The binder covered a mixed surface on the chemotaxis protein CheW from Alicyclobacillus: a short helix, several strands and their adjoining loops, where valines and an isoleucine lay among polar and charged side chains. The binder, a 68-residue miniprotein, met this surface mainly with its first helix and first strand.

Target sequence: MAEQQIVVFSLAGEKYGVPVAQVESIERVMEITRVPRTLPFIKGVVNLRGQVVPVIDLRERFQFEAAEYTEDTRMVVVRVDDMVVGVVVDSVHDVRTIDSDAVEEPPSMVGGMHAAYLNGVYRSGEDLLVLVNLPKVLSEAEAKQLQEAELAVHGE

Starting binder: MTEEEIRGLSFSEVIEKFLENGYKVLIYDETDDPGYLYLKVLDKETDKTYEYRYDYKEKEAELIRELN

A model of the two together, with the target as the first chain:
Amino acid sequence: MAEQQIVVFSLAGEKYGVPVAQVESIERVMEITRVPRTLPFIKGVVNLRGQVVPVIDLRERFQFEAAEYTEDTRMVVVRVDDMVVGVVVDSVHDVRTIDSDAVEEPPSMVGGMHAAYLNGVYRSGEDLLVLVNLPKVLSEAEAKQLQEAELAVHGE
Amino acid sequence: MTEEEIRGLSFSEVIEKFLENGYKVLIYDETDDPGYLYLKVLDKETDKTYEYRYDYKEKEAELIRELN
């Protein structure tokens, strides 16, 4: 069995997962310093124990309806390659072991999210977990952010 | 599981260690204690639940109390 440990979190009533190996910490939401002229899902930066960490909002990244932060809101700090990013989610639940060989191909769309940003779906008890491909999500957001910042510098 | 077995482990390594030892791991943080993460782990054999506090800076997990 090819085991993988997945941190399970919620967005808009659905359960999602990312590999625990990519998670450096799970934090309560702290004061976010806004960065003007960035993409809507790039909320700004936080000072996490002396490190400046950019923050993205997955609801906005995947075009879910906006929601106010609650006492359950968490920032999942992830490392993908050499990038450290805080990812805001509705809540974080548990960490589960899954069988990677039992991961199924996702539908073409999941909650407005294109299947290209997913690693698959997995049935865990009564839950259907949507497994997120963070490298694809974050890389595309960075490219778009750089393009927008470049246009602002060179614009009329 | 002992504090020595998890001393010096990263967040993900501590979680993986609990899972490997047959615990169910809940990310449950009712305490606003910056720099720490509180975990509830369930020993499936004894049906006992334990609360641990993980210190991100020191890379140490401390047993806080037995729940239930």

All structures and binding effects here were computed, so they are plausible estimates rather than measurements.

At the start, the binder's helix lay across target Gln5, Val20, Ile26 and Val95, while its strand made backbone hydrogen bonds with target His93 and Val95. Each step applied one or more swaps to the parent, meaning the best binder so far.

## Step 1: position 16

The first swap was glutamate 16 to leucine, in the binder's helix, where the glutamate had rested against target Gln5 and Val20. Predicted affinity fell sharply, and the swap was discarded. The leucine still touched Gln5 but missed Val20, suggesting that it was poorly seated in this parent.

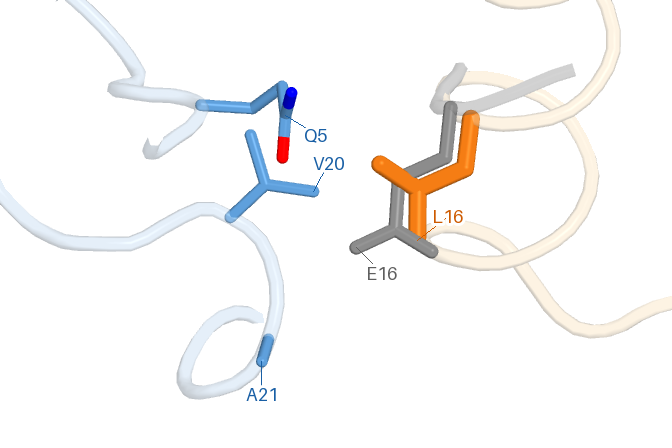
Glutamate 16 to leucine, with the old side chain in gray, the new one in orange, and target Gln5, Val20 and Ala21 in blue. Each close-up shows one of several predicted models, with close polar atoms joined by dashes; the text follows the consensus of the predictions, so the two can differ.

## Step 2: positions 11 and 35

Phenylalanine 11 to isoleucine was paired with glycine 35 to phenylalanine. The helical Phe11 had covered target Val23, Glu24 and Ile26, while Gly35, in a loop, grazed target Arg49. The modelled interface deteriorated severely, and the parent stayed. No reliable pose emerged. Losing the broad aromatic ring or crowding the loop could each have been responsible.

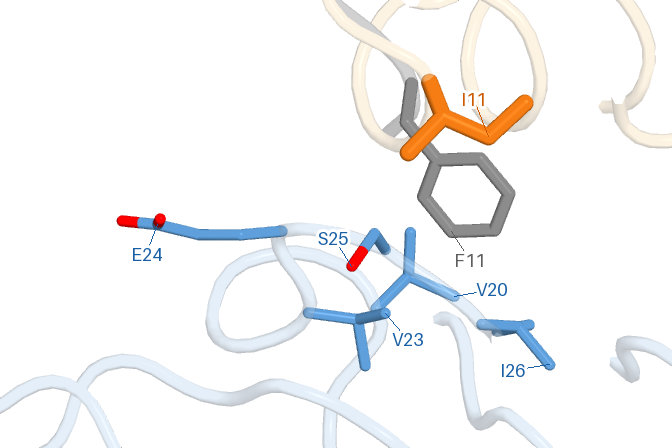
Phenylalanine 11 to isoleucine, with target Val23, Glu24 and Ile26.

## Step 3: position 15

Isoleucine 15 to leucine altered a helix residue lying against target Val20 and Val95. The modelled interaction got stronger, and this design became the parent. Leu15 kept the same partners, but binder Phe11 gained target Ser25, binder Leu19 reached target Arg96, and binder Asp29 formed a salt bridge with target Arg28. Moving the side chain's branch point may have let the binder settle more closely.

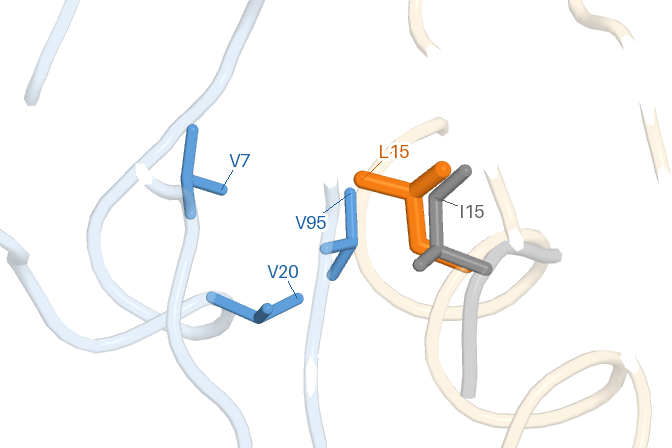
Isoleucine 15 to leucine, with target Val7, Val20 and Val95.

## Step 4: positions 16 and 29

Two acids became amides: glutamate 16 to glutamine and aspartate 29 to asparagine. Glu16 had touched target Gln5 and Val20. Asp29, in the first strand, had its salt bridge plus backbone hydrogen bonds to target Arg28 and Arg74. The pair was predicted to destabilize the complex greatly and was dropped. Gln16 kept its neighbours, whereas Asn29 retained only the backbone bond to Arg28. The lost charge pairing was a plausible cause, though not tested alone.

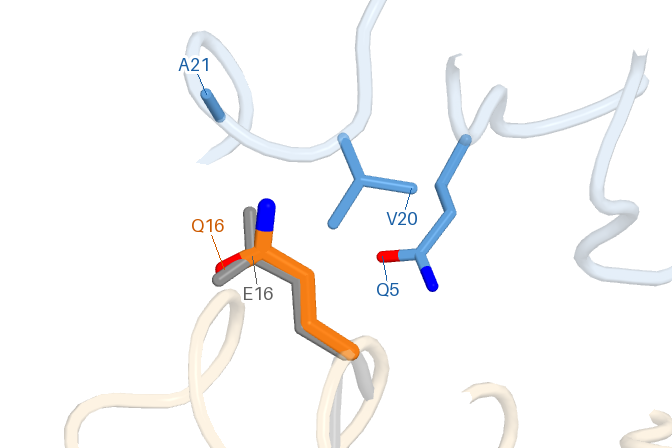
Glutamate 16 to glutamine, with target Gln5, Val20 and Ala21.

## Step 5: positions 6 and 19

Isoleucine 6 to leucine came with leucine 19 to alanine. Ile6, in a loop, had no lasting target contact, while the helical Leu19 met target Gln5, Val95 and Arg96. Predicted affinity rose, and both swaps were carried forward. Leu6 stayed off the target, Ala19 touched only Gln5, and binder Ile27 picked up target Asp94. A smaller residue at 19 may have eased the fit, but the two effects could not be separated.

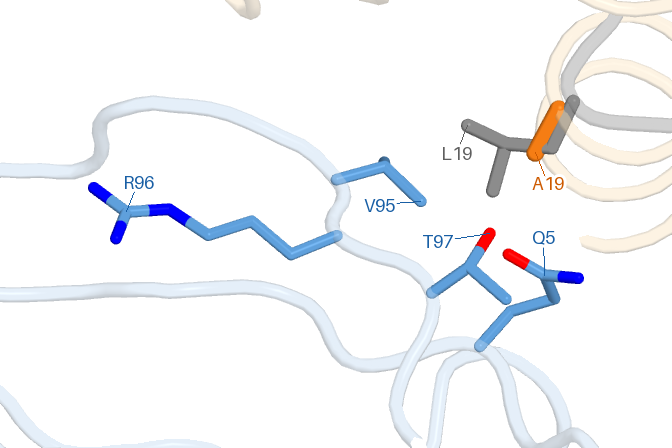
Leucine 19 to alanine, with target Gln5, Val95 and Arg96.

## Step 6: positions 12, 30 and 60

This step combined serine 12 to lysine, glutamate 30 to proline and glutamate 60 to isoleucine. The helical Ser12 had touched target Val20, Glu30 in the first strand brushed target Arg28, and Glu60 in the fourth had no steady partner. Predicted affinity was essentially unchanged, so the parent remained. Lys12 added a salt bridge to target Glu24, along with packing and a hydrogen bond at target Ala21. Pro30 and Ile60 gained nothing.

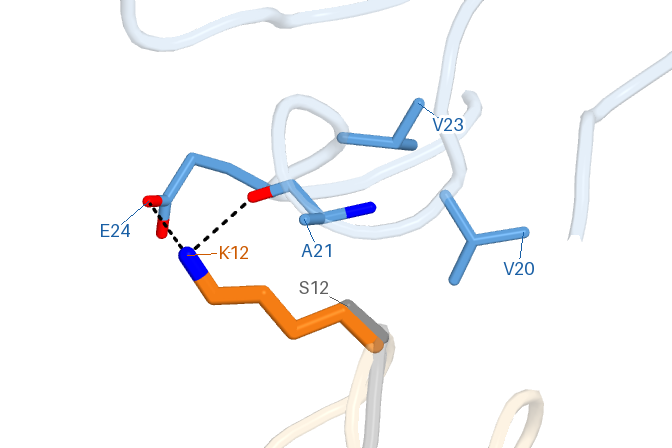
Serine 12 to lysine, with target Val20, Ala21 and Glu24.

## Step 7: positions 12 and 56

Serine 12 to lysine, beside target Val20, returned with tyrosine 56 to threonine. From its loop, Tyr56 had leaned on target Ser25 and Arg49 and hydrogen-bonded to the backbone of target Ile26. The modelled interaction became much weaker, and neither swap was kept. There was no trustworthy pose to inspect. Since the lysine had just been tolerated, suspicion fell on threonine, which lacks tyrosine's reach.

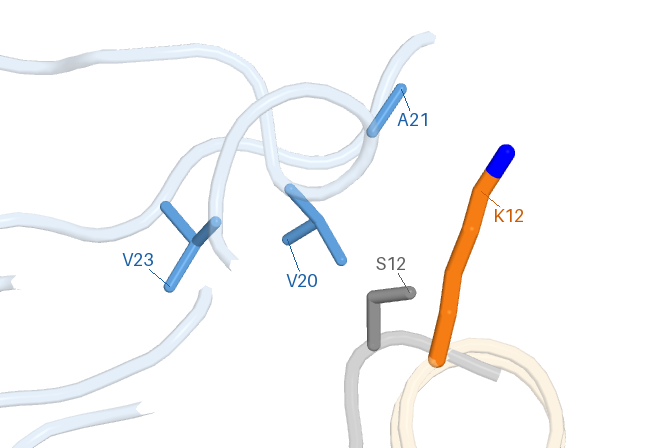
Serine 12 to lysine, with target Val20, Ala21 and Val23.

## Step 8: positions 16, 28 and 30

The swaps were glutamate 16 to leucine, tyrosine 28 to leucine and glutamate 30 to proline. In this parent, Glu16 touched target Val20, the strand residue Tyr28 had no steady contact, and Glu30 skimmed target Arg28. The modelled interface improved, and all three entered the parent.

Leu16 met both target Gln5 and Val20. Leu28 nestled against target Ile26, Val92 and Asp94, while Pro30 lay on target Ile26, Glu27, Arg28 and Arg74, its backbone bonding to Arg28. Binder Ile27 gave up Ile26, Val92 and its backbone bond to target His93. The strand had apparently shifted, presenting different side chains to the hydrophobic patch. Context mattered: Leu16 alone had been harmful, and Pro30 had previously made almost no contact.

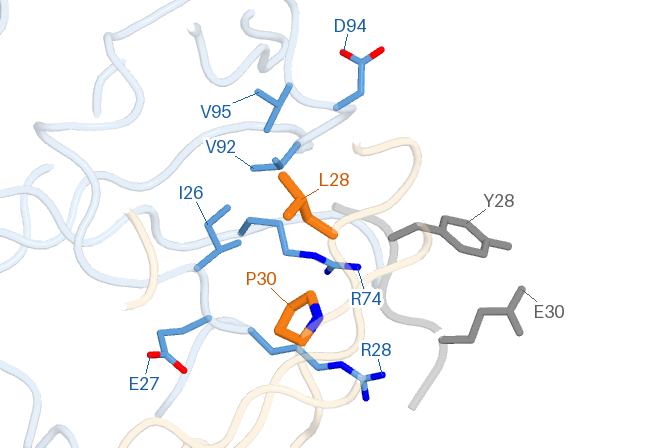
Glutamate 30 to proline and tyrosine 28 to leucine, with the old binder overlaid on the new pose, beside target Ile26, Arg28, Val92 and Asp94.

## Step 9: position 30

Proline 30 to lysine replaced the ring lying on target Ile26, Glu27, Arg28 and Arg74. Predicted affinity fell, so proline stayed. Lys30 kept only the backbone bond to Arg28. Binder Leu28 also lost its packing, and binder Ile27 rejoined target His93, suggesting that proline had helped hold the strand in its shifted position.

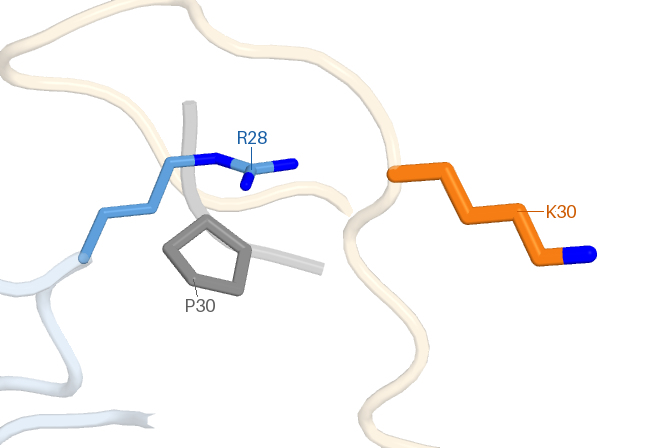
Proline 30 to lysine near target Arg28, with the old binder overlaid on the new pose.

## Step 10: positions 28 and 34

Leucine 28 to tyrosine accompanied proline 34 to methionine. Leu28 had contacted target Ile26, Val92 and Asp94, and the loop backbone at Pro34 had bonded to target Arg49. A large deterioration of the modelled interface ruled out the pair. Tyr28 found no steady partner, and Met34 only grazed target Met30. Binder Ile27 resumed its earlier contacts as Pro30 lost most of its packing, perhaps because tyrosine could not occupy leucine's site.

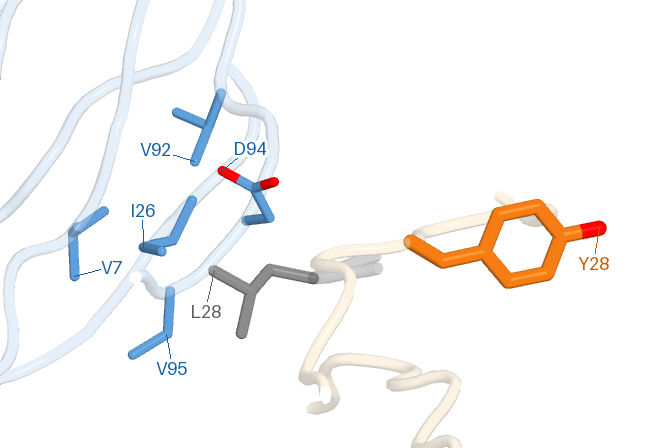
Leucine 28 to tyrosine, with target Ile26, Val92 and Asp94.

## Step 11: position 12

Serine 12 to lysine was now tried alone, with the serine touching target Val20 and Ala21. The modelled interaction held about level, and the parent was retained. Lysine again bonded to the Ala21 backbone and paired with target Glu24, while binder Leu37 lost target Ile26. An exposed salt bridge often barely repays the cost of shedding water and ordering a flexible side chain, which may have applied here.

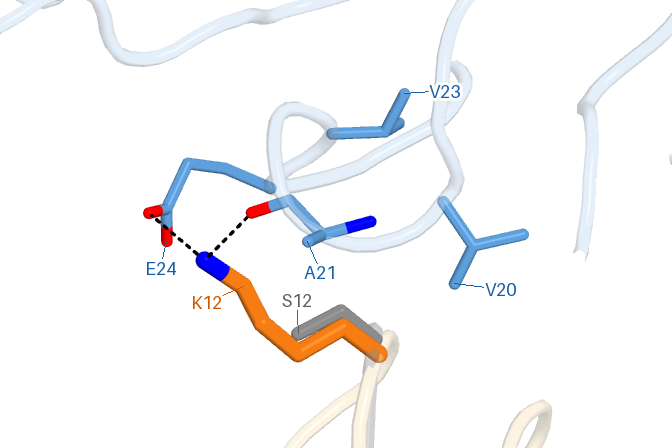
Serine 12 to lysine, with target Val20, Ala21, Val23 and Glu24.

## Step 12: positions 28 and 35

Next came leucine 28 to aspartate and glycine 35 to asparagine. Leu28 had sat against target Ile26, Val92 and Asp94, with Gly35 just reaching target Arg49. The swaps were predicted to destabilize the complex and were set aside. Asn35 stayed marginal, Asp28 left the interface, and binder Ile27 took over Ile26 and Val92 as Pro30 lost packing. A carboxylate was probably unwelcome among hydrophobic groups and another acid.

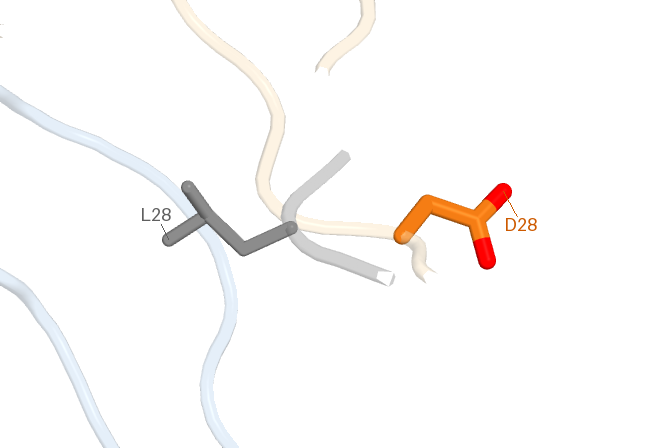
Leucine 28 to aspartate, with the old binder overlaid on the new pose and no target residue near enough to draw.

## Step 13: positions 19 and 28

Alanine 19 to leucine, beside target Gln5, was combined with leucine 28 to alanine, at the target's Ile26, Val92 and Asp94 patch. Predicted affinity dropped steeply, leaving the parent in place. Leu19 reached only Gln5, Ala28 scarcely touched the patch, and binder Val25 lost its backbone bond to target Val95. Alanine was probably too short, although renewed bulk at 19 may have contributed.

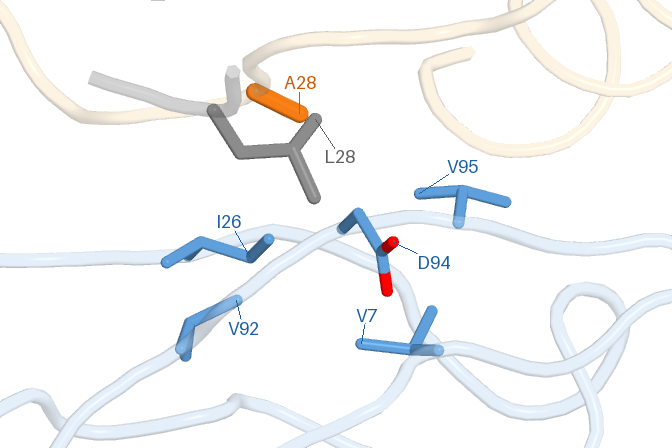
Leucine 28 to alanine, with target Ile26, Val92 and Val95.

## Step 14: positions 11, 16 and 32

Phenylalanine 11 to arginine, leucine 16 to isoleucine and aspartate 32 to tryptophan were made together. Phe11 had spanned target Val23 through Ile26, Leu16 touched target Gln5 and Val20, and the loop residue Asp32 had a salt bridge with target Arg28. The modelled interaction weakened drastically, and the variant was discarded. Without a dependable pose, the cause stayed open, though replacing an aromatic ring with a charge and removing the salt bridge were both candidates.

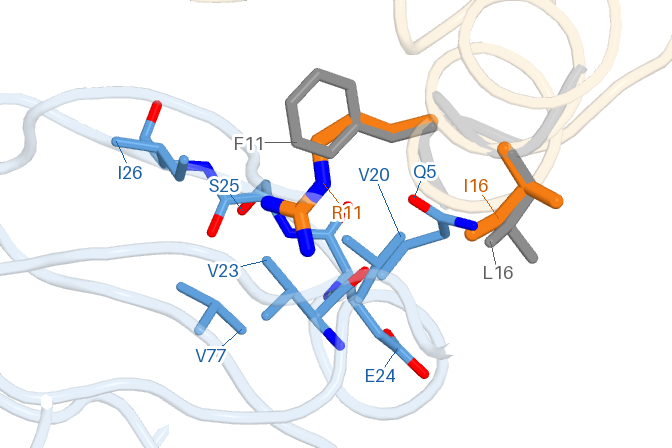
Phenylalanine 11 to arginine and leucine 16 to isoleucine, overlaid on the parent's pose, with target Gln5, Val20, Val23 and Ile26.

## Step 15: positions 16 and 28

Leucine 16 to lysine joined leucine 28 to methionine. The first leucine had covered target Gln5 and Val20, the second target Ile26, Val92 and Asp94. The modelled interface deteriorated, so both leucines remained. Lys16 made only a backbone hydrogen bond to Gln5. Met28 touched target Ile26 and Val95, but binder Val25 lost its backbone bond to the latter. Either swap could have loosened the hydrophobic packing.

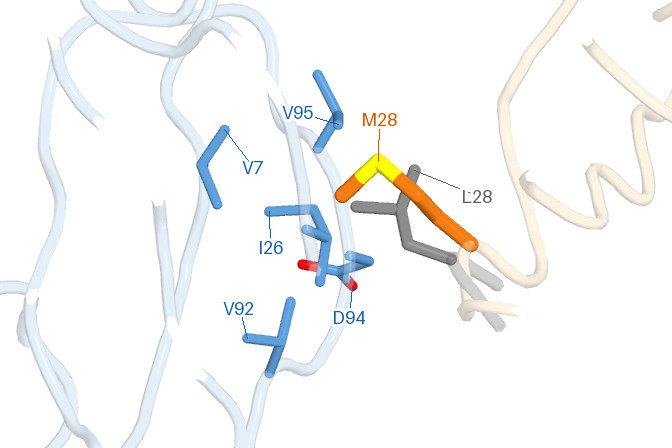
Leucine 28 to methionine, with target Ile26, Val92 and Val95.

## Step 16: position 30

Proline 30 to tyrosine changed the residue resting on target Ile26, Glu27, Arg28 and Arg74. The modelled interaction got weaker, and the parent stood. Tyr30 made no lasting contact, binder Leu28 disengaged, and binder Ile27 returned to target Ile26 and His93. As with lysine, this suggested that the strand's placement depended on proline's compact, rigid ring.

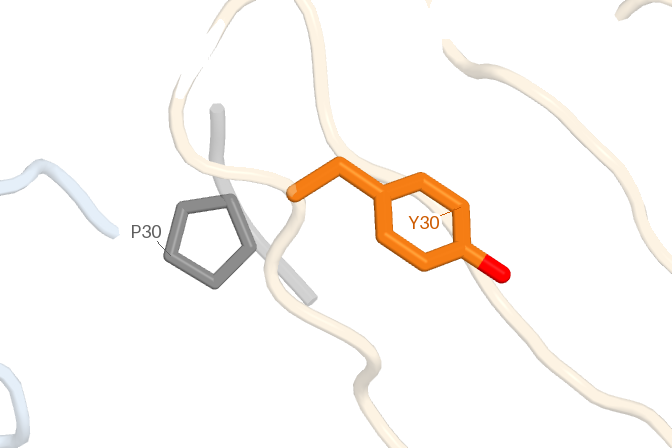
Proline 30 to tyrosine, with the old binder overlaid on the new pose and no target residue within drawing range.

## Step 17: position 16

Leucine 16 to tyrosine put an aromatic ring where leucine had met target Gln5 and Val20. Predicted affinity declined, and the swap was not kept. Tyrosine preserved both contacts and added target Ala21, so the contacts did not explain the loss.

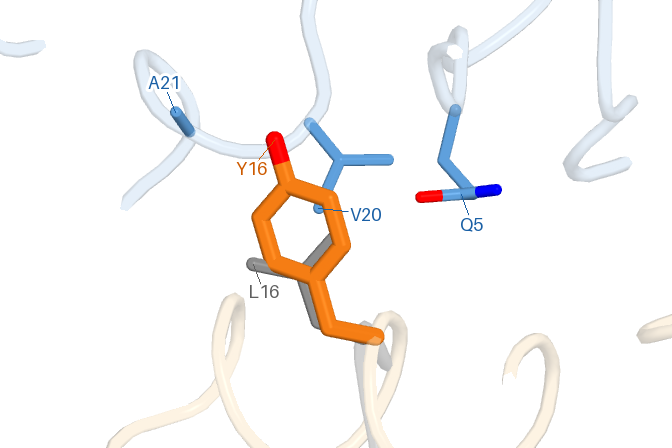
Leucine 16 to tyrosine, with target Gln5, Val20 and Ala21.

## Step 18: positions 30, 34 and 56

This step made three swaps: proline 30 to isoleucine, proline 34 to methionine and tyrosine 56 to phenylalanine. On the target, Pro30 had covered Ile26 through Arg28 plus Arg74, Pro34 had bonded to Arg49, and Tyr56 had touched Ser25 and Arg49 while bonding to Ile26. Together they were predicted to destabilize the complex severely, and none was retained. Ile30 held only Ile26 and Glu27, while Met34 and binder Leu28 lost their contacts. Phe56 kept its packing but lacked the hydroxyl for the hydrogen bond. Any of these losses could have mattered.

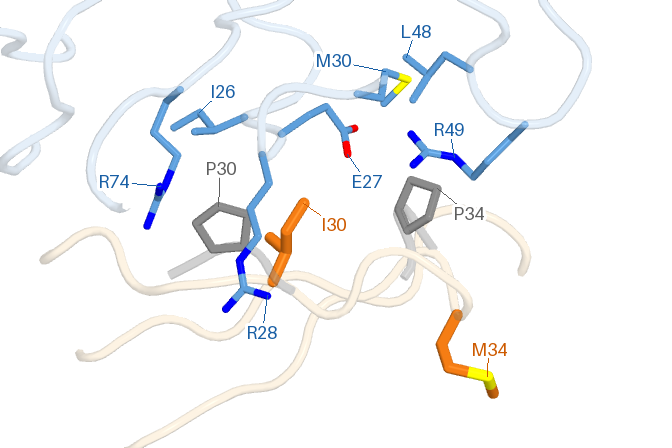
Proline 30 to isoleucine and proline 34 to methionine, with target Ile26, Glu27, Arg28 and Arg49.

## Step 19: positions 15 and 28

Leucine 15 to isoleucine and leucine 28 to tyrosine restored two starting residues. Leu15 had faced target Val20 and Val95, and Leu28 target Ile26, Val92 and Asp94. Predicted affinity fell a long way, and the parent was kept. Ile15 had the same partners, but Tyr28 lost contact, binder Ile27 moved back and Pro30 shed most of its packing. The resemblance to step 10 pointed to the tyrosine, although step 3 suggested a cost for isoleucine too.

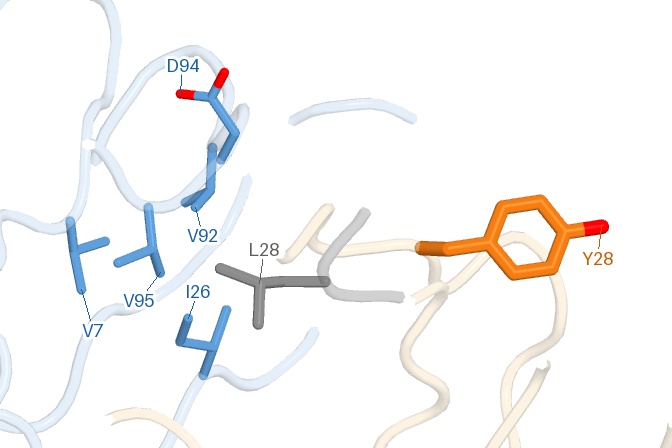
Leucine 28 to tyrosine, with target Val7, Ile26, Val92 and Asp94.

## The resulting design

The best design came from step 8, with a predicted affinity far above that of the start and a confidently modelled interface. It carried Leu6, Leu15, Leu16, Ala19, Leu28 and Pro30.

Final binder: MTEEELRGLSFSEVLLKFAENGYKVLILDPTDDPGYLYLKVLDKETDKTYEYRYDYKEKEAELIRELN

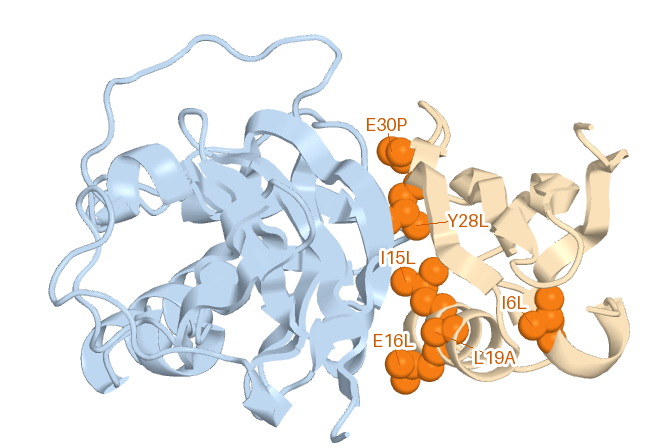
The final complex, with the target in pale blue, the binder in pale orange and the changed side chains as orange spheres.

For this face of CheW, the predictions favored a helix with an aromatic Phe11 over target Val23 through Ile26 and Leu15 against target Val20 and Val95. Leu16 and a small Ala19 lay by target Gln5, though each was accepted only alongside other swaps. On the strand, they favored Leu28 against target Ile26 and Val92 together with a rigid Pro30 beside target Arg28, while binder Val25 paired its backbone with target Val95. Polar support came from an acidic Asp32 facing target Arg28, the Pro34 backbone bonding to target Arg49, and the Tyr56 hydroxyl reaching the backbone of target Ile26.

The predictions disfavored designs with an aromatic, acidic, tiny or more flexible residue at binder position 28, tyrosine at 16, or replacements for Phe11, Pro30 or Tyr56, though many of these were tested only in combination. An extra salt bridge from position 12 brought no predicted gain. Overall, they favored closely fitting hydrophobic side chains, with the surrounding polar contacts left intact.